Mutations in a nanobody directed at a sigma-70 region 2 protein

The target was an RNA polymerase sigma-70 region 2 domain-containing protein from Synechococcales.

Target sequence: MNPHAAANALALQHCDIAATVAGNISRRTGHPKEDLEQIAMLGIIQAARRYSPERGSFRPYARTYANGEVYHYLRDKGFLIKVPASWRELFARGQKLIRLGTDAAEVPERLGLNAERWREIAIACSQKVVACETPHYD

Starting nanobody, numbered sequentially along the chain: EVQLVESGGGLVQPGGSLTLSCAASGFTFGYYFMAWYRQAPGKKRELVAAITDVGFRNYMDSVKGRFTISRDNAKNSVYLQMNSLRAEDTAVYYCARLGFNPDEYDSWGQGTLVTVSS

Backbone model:
């Protein structure tokens, strides 16, 4: 017997949770619902594999994992970054340097940062603009 | 060893409030989703509230607006603020650590009794 057969069947019976969770988060964040729905479904599968009937209703348990998986995905891709005040200050200083004529490539060094750190700050402080693009820098 | 120790249960009158606390140890707390379950005599255990590692909160319908789950990762603690308590909220309340790794099962504490009675 496939040890996951019952869990997989349970998860498939509750695909509507994935659609609902993805829809809610899509409206809050602007990310495409269809992408989030696939991620939410992975969360429901994880819940189903851990679930036992003596723990009560499956649906609220599954909803927790569906939301958790989607927010993990968005956080890992940098889309839900809470920006510290120190990062906003550095970003403002960097933008001022550029406005006053500093070459954008020299900004990290002028701020005492490596390029990777500056890129993280710039992405975080410009989240809406960057979150819809996929360029990756080494 | 995973340890989950609930406290704060007791006797309270309808309309009253209680705060339940759960002290966690034996695992990396910040990686895990946490939950509160309850079980009334003769009833099935039910999930009351859950909170993800990033703070998303989920509630059963009957407690929505009355109960608030929260966590403090610096103190390895989970809380359940229960307001506007009703007789049907009478139950043993359990803190739970929900599984994180693929083959990992949920862990539970021993529970704390909440009695809502006039």
């Amino acid at each position: 017997m496939n040890p996951h057969a019952a869990a997989n069947a349970l998860a498939l019976q509750h695909c509507d949770i994935a659609a609902t969770v993805a829809g809610n988060i899509s409206r809050r964040t602007g990310h495409p619902k269809e992408d989030l729905e696939q991620i939410a479904m992975l969360g429901i599968i994880q819940a189903a594999r851990r679930y036992s009937p003596e723990r009560g209703s499956f649906r609220p348990y599954a909803r927790t994992y569906a939301n958790g998986e989607v927010y993990h995905y968005l956080r890992d891709k940098g889309f839900l970054i809470k920006v510290p005040a120190s990062w906003r200050e550095l970003f403002a200083r960097g933008q001022k340097l550029i406005r006053l004529g500093t070459d954008a490539a020299e900004v990290p060094e002028r701020l005492g940062l490596n390029a990777e750190r500056w890129r993280e700050i710039a992405i975080a402080c410009s989240q809406k603009v960057v979150a819809c693009e996929t360029p990756h820098y080494d | 060893e995973v340890q989950l120790v609930e406290s704060g249960g007791g006797l309270v009158q309808p309309g009253g409030s209680l705060t339940l606390s759960c002290a966690a140890s034996g695992f990396t707390f910040g990686y895990y989703f946490m939950a509160w379950y309850r079980q009334a005599p003769g009833k099935k255990r039910e999930l009351v509230a859950a909170i993800t590692d990033v703070g998303f909160r989920n509630y059963m319908d009957s407690v929505k607006g009355r109960f608030t789950i929260s966590r403090d990762n610096a103190k390895n603690s989970v809380y359940l603020q229960m307001n506007s308590l009703r007789a049907e909220d009478t139950a043993v309340y359990y803190c739970a650590r929900l599984g994180f790794n693929p083959d990992e099962y949920d862990s539970w504490g021993q529970g704390t009794l909440v009695t809502v009675s006039s």

All structures and outcomes described here were predicted computationally, and none was tested by experiment.

The first design combined Gly99 to Pro, Phe100 to Met and Asn101 to Gly in the binder's CDR3 loop, and its engagement with the target likely faded. The original residues had made backbone hydrogen bonds, Gly99 to target Tyr65 and the other two to target Arg50. The variant could not be placed confidently on the target, so the fate of those bonds was unknown.

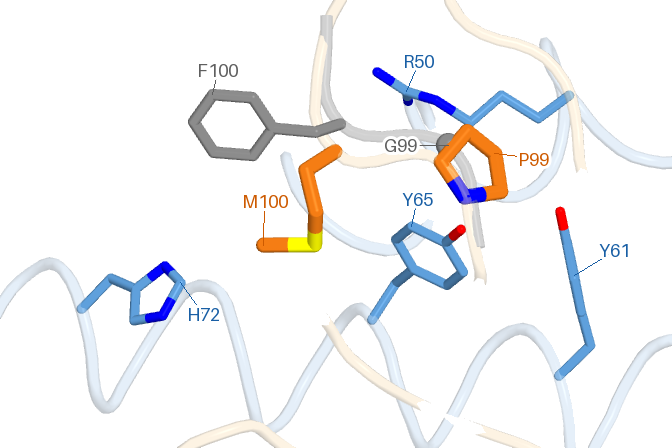
Gly99 to Pro and Phe100 to Met near target Arg50, Tyr61 and Tyr65, with old side chains in gray, new ones in orange and target residues in blue. Only one of the repeated predictions is pictured each time, with dashes for its possible hydrogen bonds; some don't hold up in repeat predictions, and the text doesn't count them.

With Gly99 to Pro alone, binding was expected to be weaker than that of the current lead, still the starting nanobody. No reliable pose emerged. Proline lacks an amide hydrogen and restricts the backbone, so it may have disrupted the geometry behind the bond to target Tyr65.

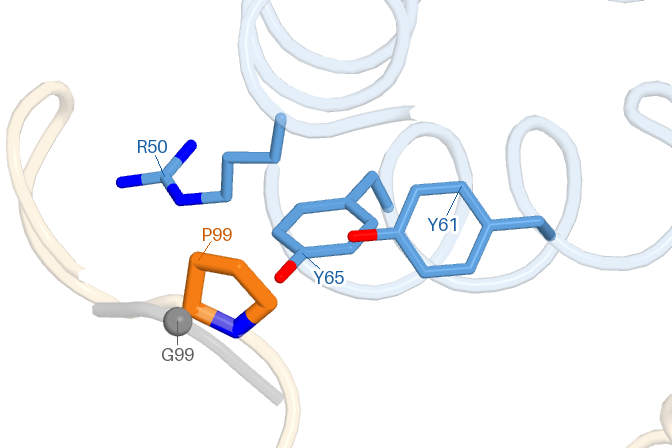
Gly99 to Pro, overlaid on the earlier pose beside target Arg50, Tyr61 and Tyr65.

In the model, Asn101 to Gly on its own appeared to leave the nanobody worse at binding. Asn101 had bonded to target Arg50 through its backbone, which glycine could in principle also do. The variant's placement was uncertain, but added flexibility may have unsettled the loop.

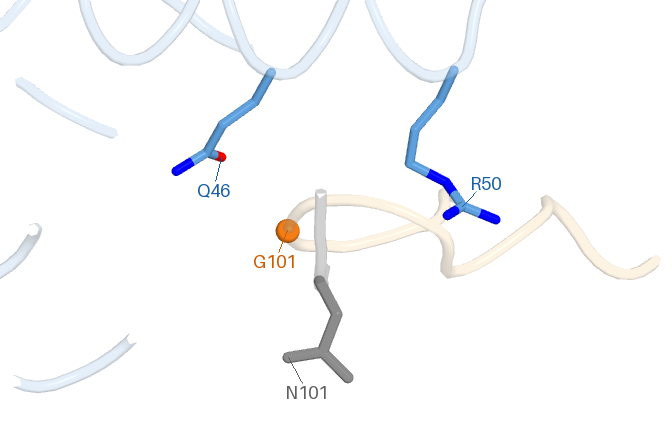
Asn101 to Gly, with target Gln46 and Arg50.

With Asn58 to His in CDR2, binding probably deteriorated. Asn58 had hydrogen-bonded to the target at Arg63, Thr64 and the backbone of Pro60. The bulkier histidine ring may have fitted this polar site poorly, although there was no dependable pose to confirm it.

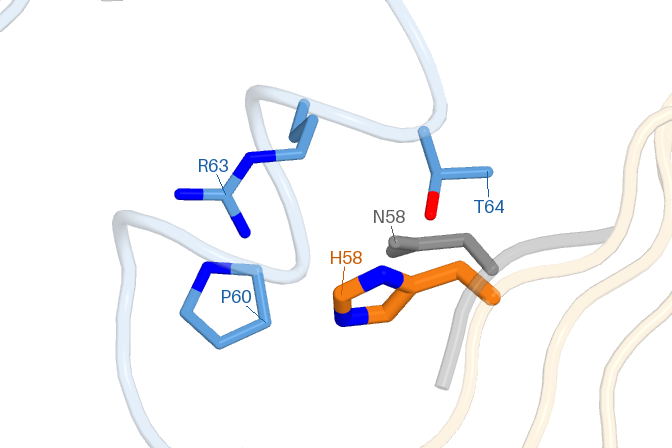
Asn58 to His, with target Pro60, Arg63 and Thr64.

The predicted effect of Gly99 to Tyr with Glu104 to Asp was reduced engagement. These CDR3 positions had made backbone bonds to target Tyr65 and Arg50, respectively. Either the added ring or the shortened acid might have reshaped the loop, but the complex was too uncertain to tell.

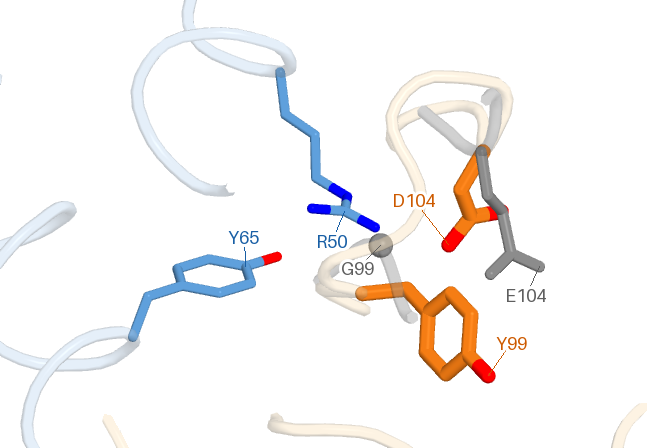
Gly99 to Tyr and Glu104 to Asp, overlaid on the earlier pose beside target Arg50 and Tyr65.

After Phe33 to Leu in CDR1, with Phe56 to Tyr and Tyr59 to Glu in CDR2, the binder showed a loss in computed affinity. Phe33 had rested against target Tyr65, Gly68 and His72, and Phe56 against target Asn67, while Tyr59 had no consistent contact. Leucine may have covered the target helix less fully than the ring did, though no clear pose was obtained and the mutations were not separated.

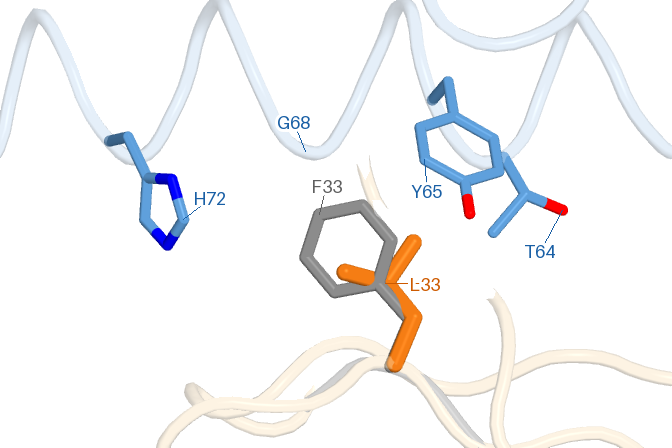
Phe33 to Leu, overlaid on the earlier pose beside target Tyr65, Gly68 and His72.

When Gly99 to Tyr was paired with Asn101 to Glu, engagement likely weakened. Both mutations altered CDR3 residues whose backbones had held target Tyr65 and Arg50, and the variant had no trustworthy placement. Any attraction between the new glutamate and that arginine was apparently too little to offset the cost of the changes.

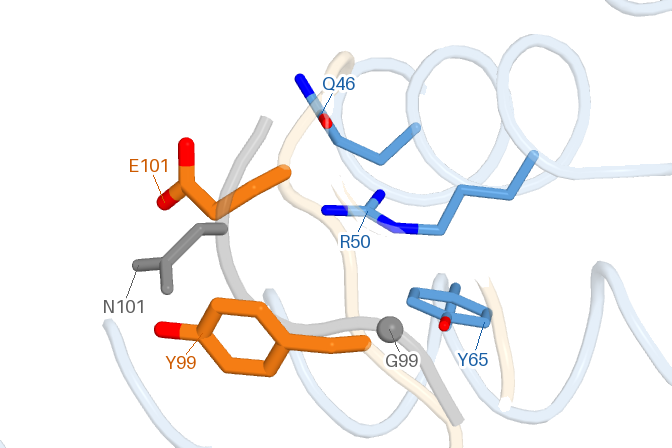
Gly99 to Tyr and Asn101 to Glu, overlaid on the earlier pose beside target Gln46, Arg50 and Tyr65.

For Asn58 to Asp with Phe100 to Lys, binding was expected to be stronger, and this design became the current lead. Binder position 58 exchanged its neutral hydrogen bonds for packing and a salt bridge with target Arg63. Lys100 kept the backbone bond to target Arg50, while binder Leu98 lost contact with target Tyr61. Adding a complementary charge without adding bulk plausibly explained the gain, although a contribution from the lysine could not be excluded.

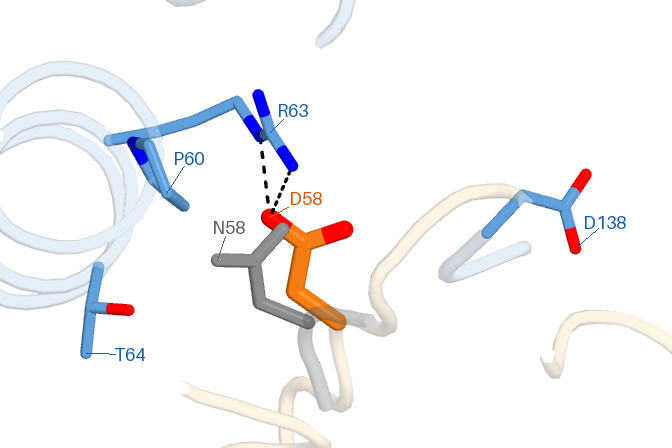
Asn58 to Asp, with target Pro60, Arg63 and Thr64.

In the model, Phe33 to Asn, Thr52 to Gln and Asp106 to Tyr together appeared to make binding far worse. Thr52 had only grazed the target, but Phe33 had covered target Tyr65 and Gly68. Asp106 in CDR3 had lain against target Arg55 and Tyr61, forming a salt bridge with the first and a hydrogen bond with the second. No convincing pose remained, perhaps because an aromatic surface and a charged anchor were removed at once.

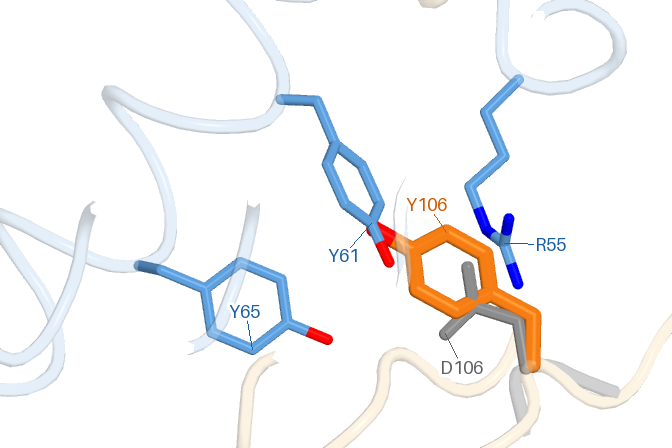
Asp106 to Tyr, overlaid on the earlier pose beside target Arg55, Tyr61 and Tyr65.

With Tyr31 to Arg, Phe56 to Gly and Asn101 to Tyr, binding probably deteriorated sharply. In the current lead, Tyr31 had no stable contact, Phe56 lay against target Asn67, Tyr71 and Tyr137, and the Asn101 backbone bonded to target Arg50. The variant could not be positioned reliably, but losing the side chain at 56 or disturbing CDR3 could each have been costly.

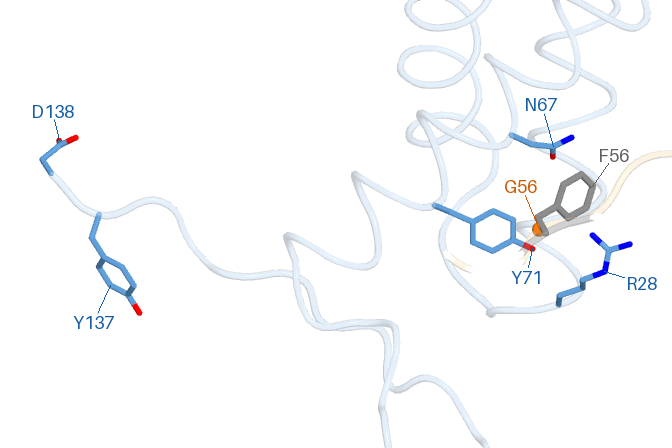
Phe56 to Gly, with target Asn67, Tyr71 and Tyr137.

The predicted effect of Tyr31 to Arg alone was improved engagement, and the mutation joined Asp58 and Lys100 in the current lead. Neither residue at this CDR1 position touched the target consistently, so the contacts did not explain the gain. The result did suggest that the preceding loss arose from position 56, position 101 or both.

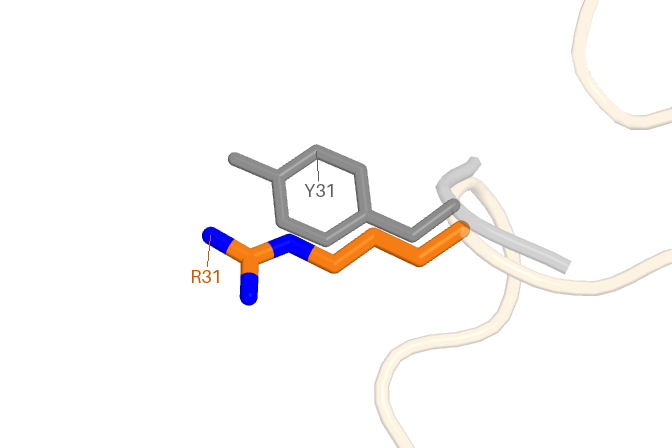
Tyr31 to Arg, with no target residue near enough to be shown.

After Arg31 to Tyr, Asp58 to Asn and Lys100 to Met, the binder showed a large loss in predicted affinity. Asn58 made hydrogen bonds to target Pro60 and Arg63 in place of the salt bridge, and Met100 kept the backbone bond to target Arg50. Elsewhere, binder Arg45 gained a backbone bond to target Glu54, and binder Asp106 no longer packed against target Tyr61. The loss was consistent with undoing the earlier gains, and suggested that neutral hydrogen bonds were a poor substitute for the charge pair.

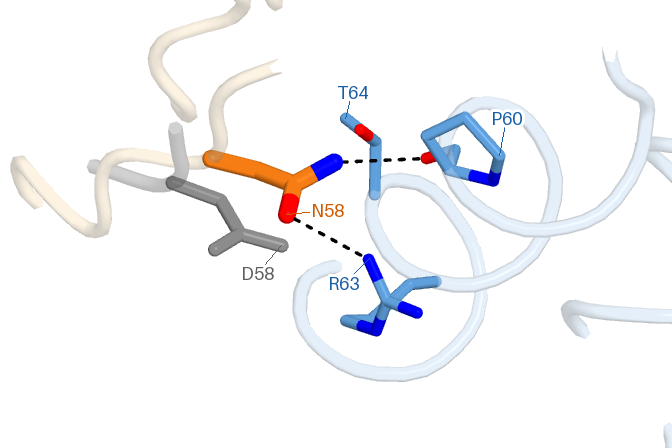
Asp58 to Asn, with target Pro60, Arg63 and Thr64.

Engagement likely faded with Thr52 to Val, Gly99 to Glu and Asn101 to Phe. Val52 settled against target Gly68, and both new CDR3 residues kept their backbone bonds. Further along the loop, however, Glu104 lost its backbone bond to target Arg50, and Asp106 lost its hydrogen bond and packing with target Tyr61. The cost therefore seemed to fall on neighbours of the mutated residues.

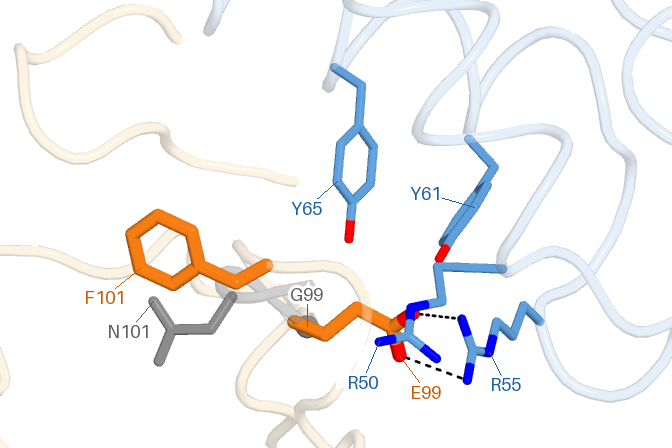
Gly99 to Glu and Asn101 to Phe, with target Arg50, Arg55, Tyr61 and Tyr65.

For Gly99 to Gln with Asp106 to Phe, binding was expected to be far weaker than the current lead's. Gln99 kept the backbone bond to target Tyr65 and, along with binder Pro102, gained packing against target Arg50, although binder Glu104 lost its bond to that arginine. Phe106 still lay against target Arg55 but made no contact with target Tyr61. The added packing apparently could not replace the lost polar interactions.

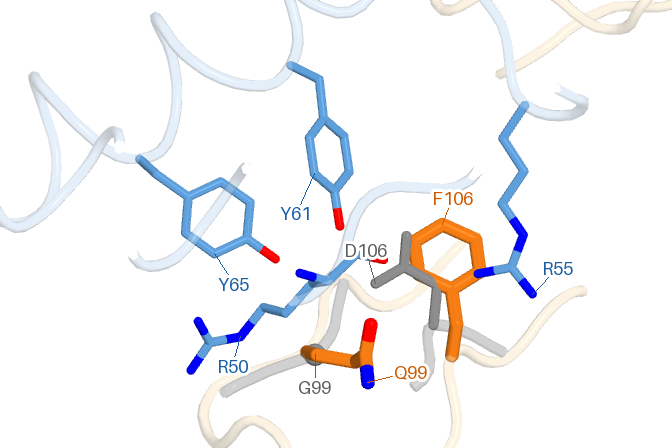
Asp106 to Phe and Gly99 to Gln, with target Arg50, Arg55, Tyr61 and Tyr65.

In the model, Asp53 to Glu in CDR2 with Gly99 to Tyr appeared to leave the nanobody much worse at binding. The respective hydrogen bonds to target His72 and Tyr65 survived, but neither position 53 nor binder Phe33 still packed against the histidine. A backbone bond to target Arg50 shifted from binder Lys100 to Pro102. Binder Leu47 gained contact with target Pro60, while binder Asp106 lost its packing on target Tyr61. The larger side chains may have shifted the fit across all three loops.

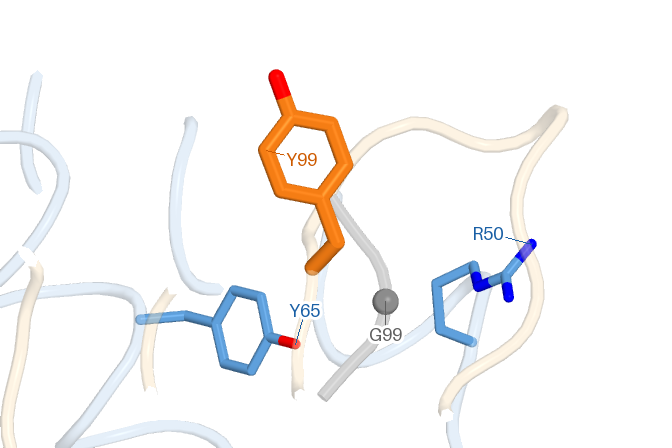
Gly99 to Tyr, with target Arg50 and Tyr65.

With Ala50 to Ser, Thr52 to Ile and Phe56 to Ile, all in CDR2, binding probably improved, and the mutations were kept. Binder Ser50 retained alanine's packing against target Thr64 and added a hydrogen bond to it. Where Thr52 had only brushed target Thr64 and Gly68, Ile52 packed against target Gly68 and Tyr71. Ile56 stayed on that tyrosine but gave up target Asn67, and binder Gly99 gained a backbone bond to target Arg50. Glycine leaves a hollow on a helix, which a larger hydrophobic residue at 52 plausibly filled, but no single mutation could be credited.

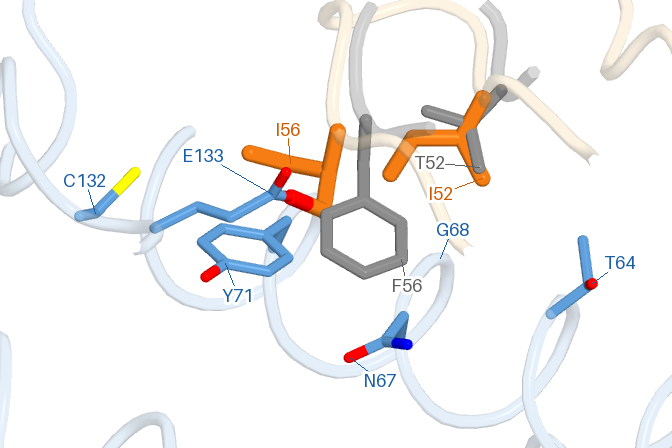
Phe56 to Ile and Thr52 to Ile, with target Thr64, Asn67, Gly68 and Tyr71.

This design was the best overall, carrying Arg31, Ser50, Ile52, Ile56, Asp58 and Lys100. It was predicted to bind far better than the starting nanobody, with moderate confidence in the modelled interface.

Final sequence: EVQLVESGGGLVQPGGSLTLSCAASGFTFGRYFMAWYRQAPGKKRELVASIIDVGIRDYMDSVKGRFTISRDNAKNSVYLQMNSLRAEDTAVYYCARLGKNPDEYDSWGQGTLVTVSS

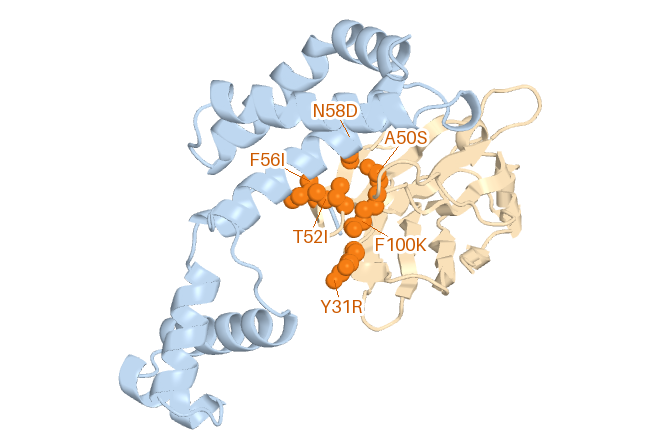
The whole final complex, with the target in pale blue, the binder in pale orange and side chains that differ from the start as orange spheres.

Taken together, the predictions favored a binder that met the target's arginines with short acidic side chains: Asp58 at target Arg63, Asp106 at target Arg55 and Tyr61, and Asp53 at target Arg75 and His72. They also favored hydrophobic cover of the target helix from Pro60 to His72, supplied by binder Phe33, Leu47, Ile52, Ile56 and Leu98, with a small hydroxyl at binder position 50 facing target Thr64. Framework Tyr37 and Trp108 lay against target Arg55, and binder Arg31 was preferred without any evident contact.

In CDR3, the predictions favored keeping Gly99 and Asn101 in a stretch that held target Arg50 and Tyr65 through its backbone. Every design that replaced either was predicted to bind less well, although only Gly99 to Pro and Asn101 to Gly were tried alone. The predictions also argued against histidine at binder position 58 and, on the evidence of combined mutations only, against shrinking Phe33, lengthening Asp53, removing the side chain at 56 or exchanging Asp106 for an aromatic residue.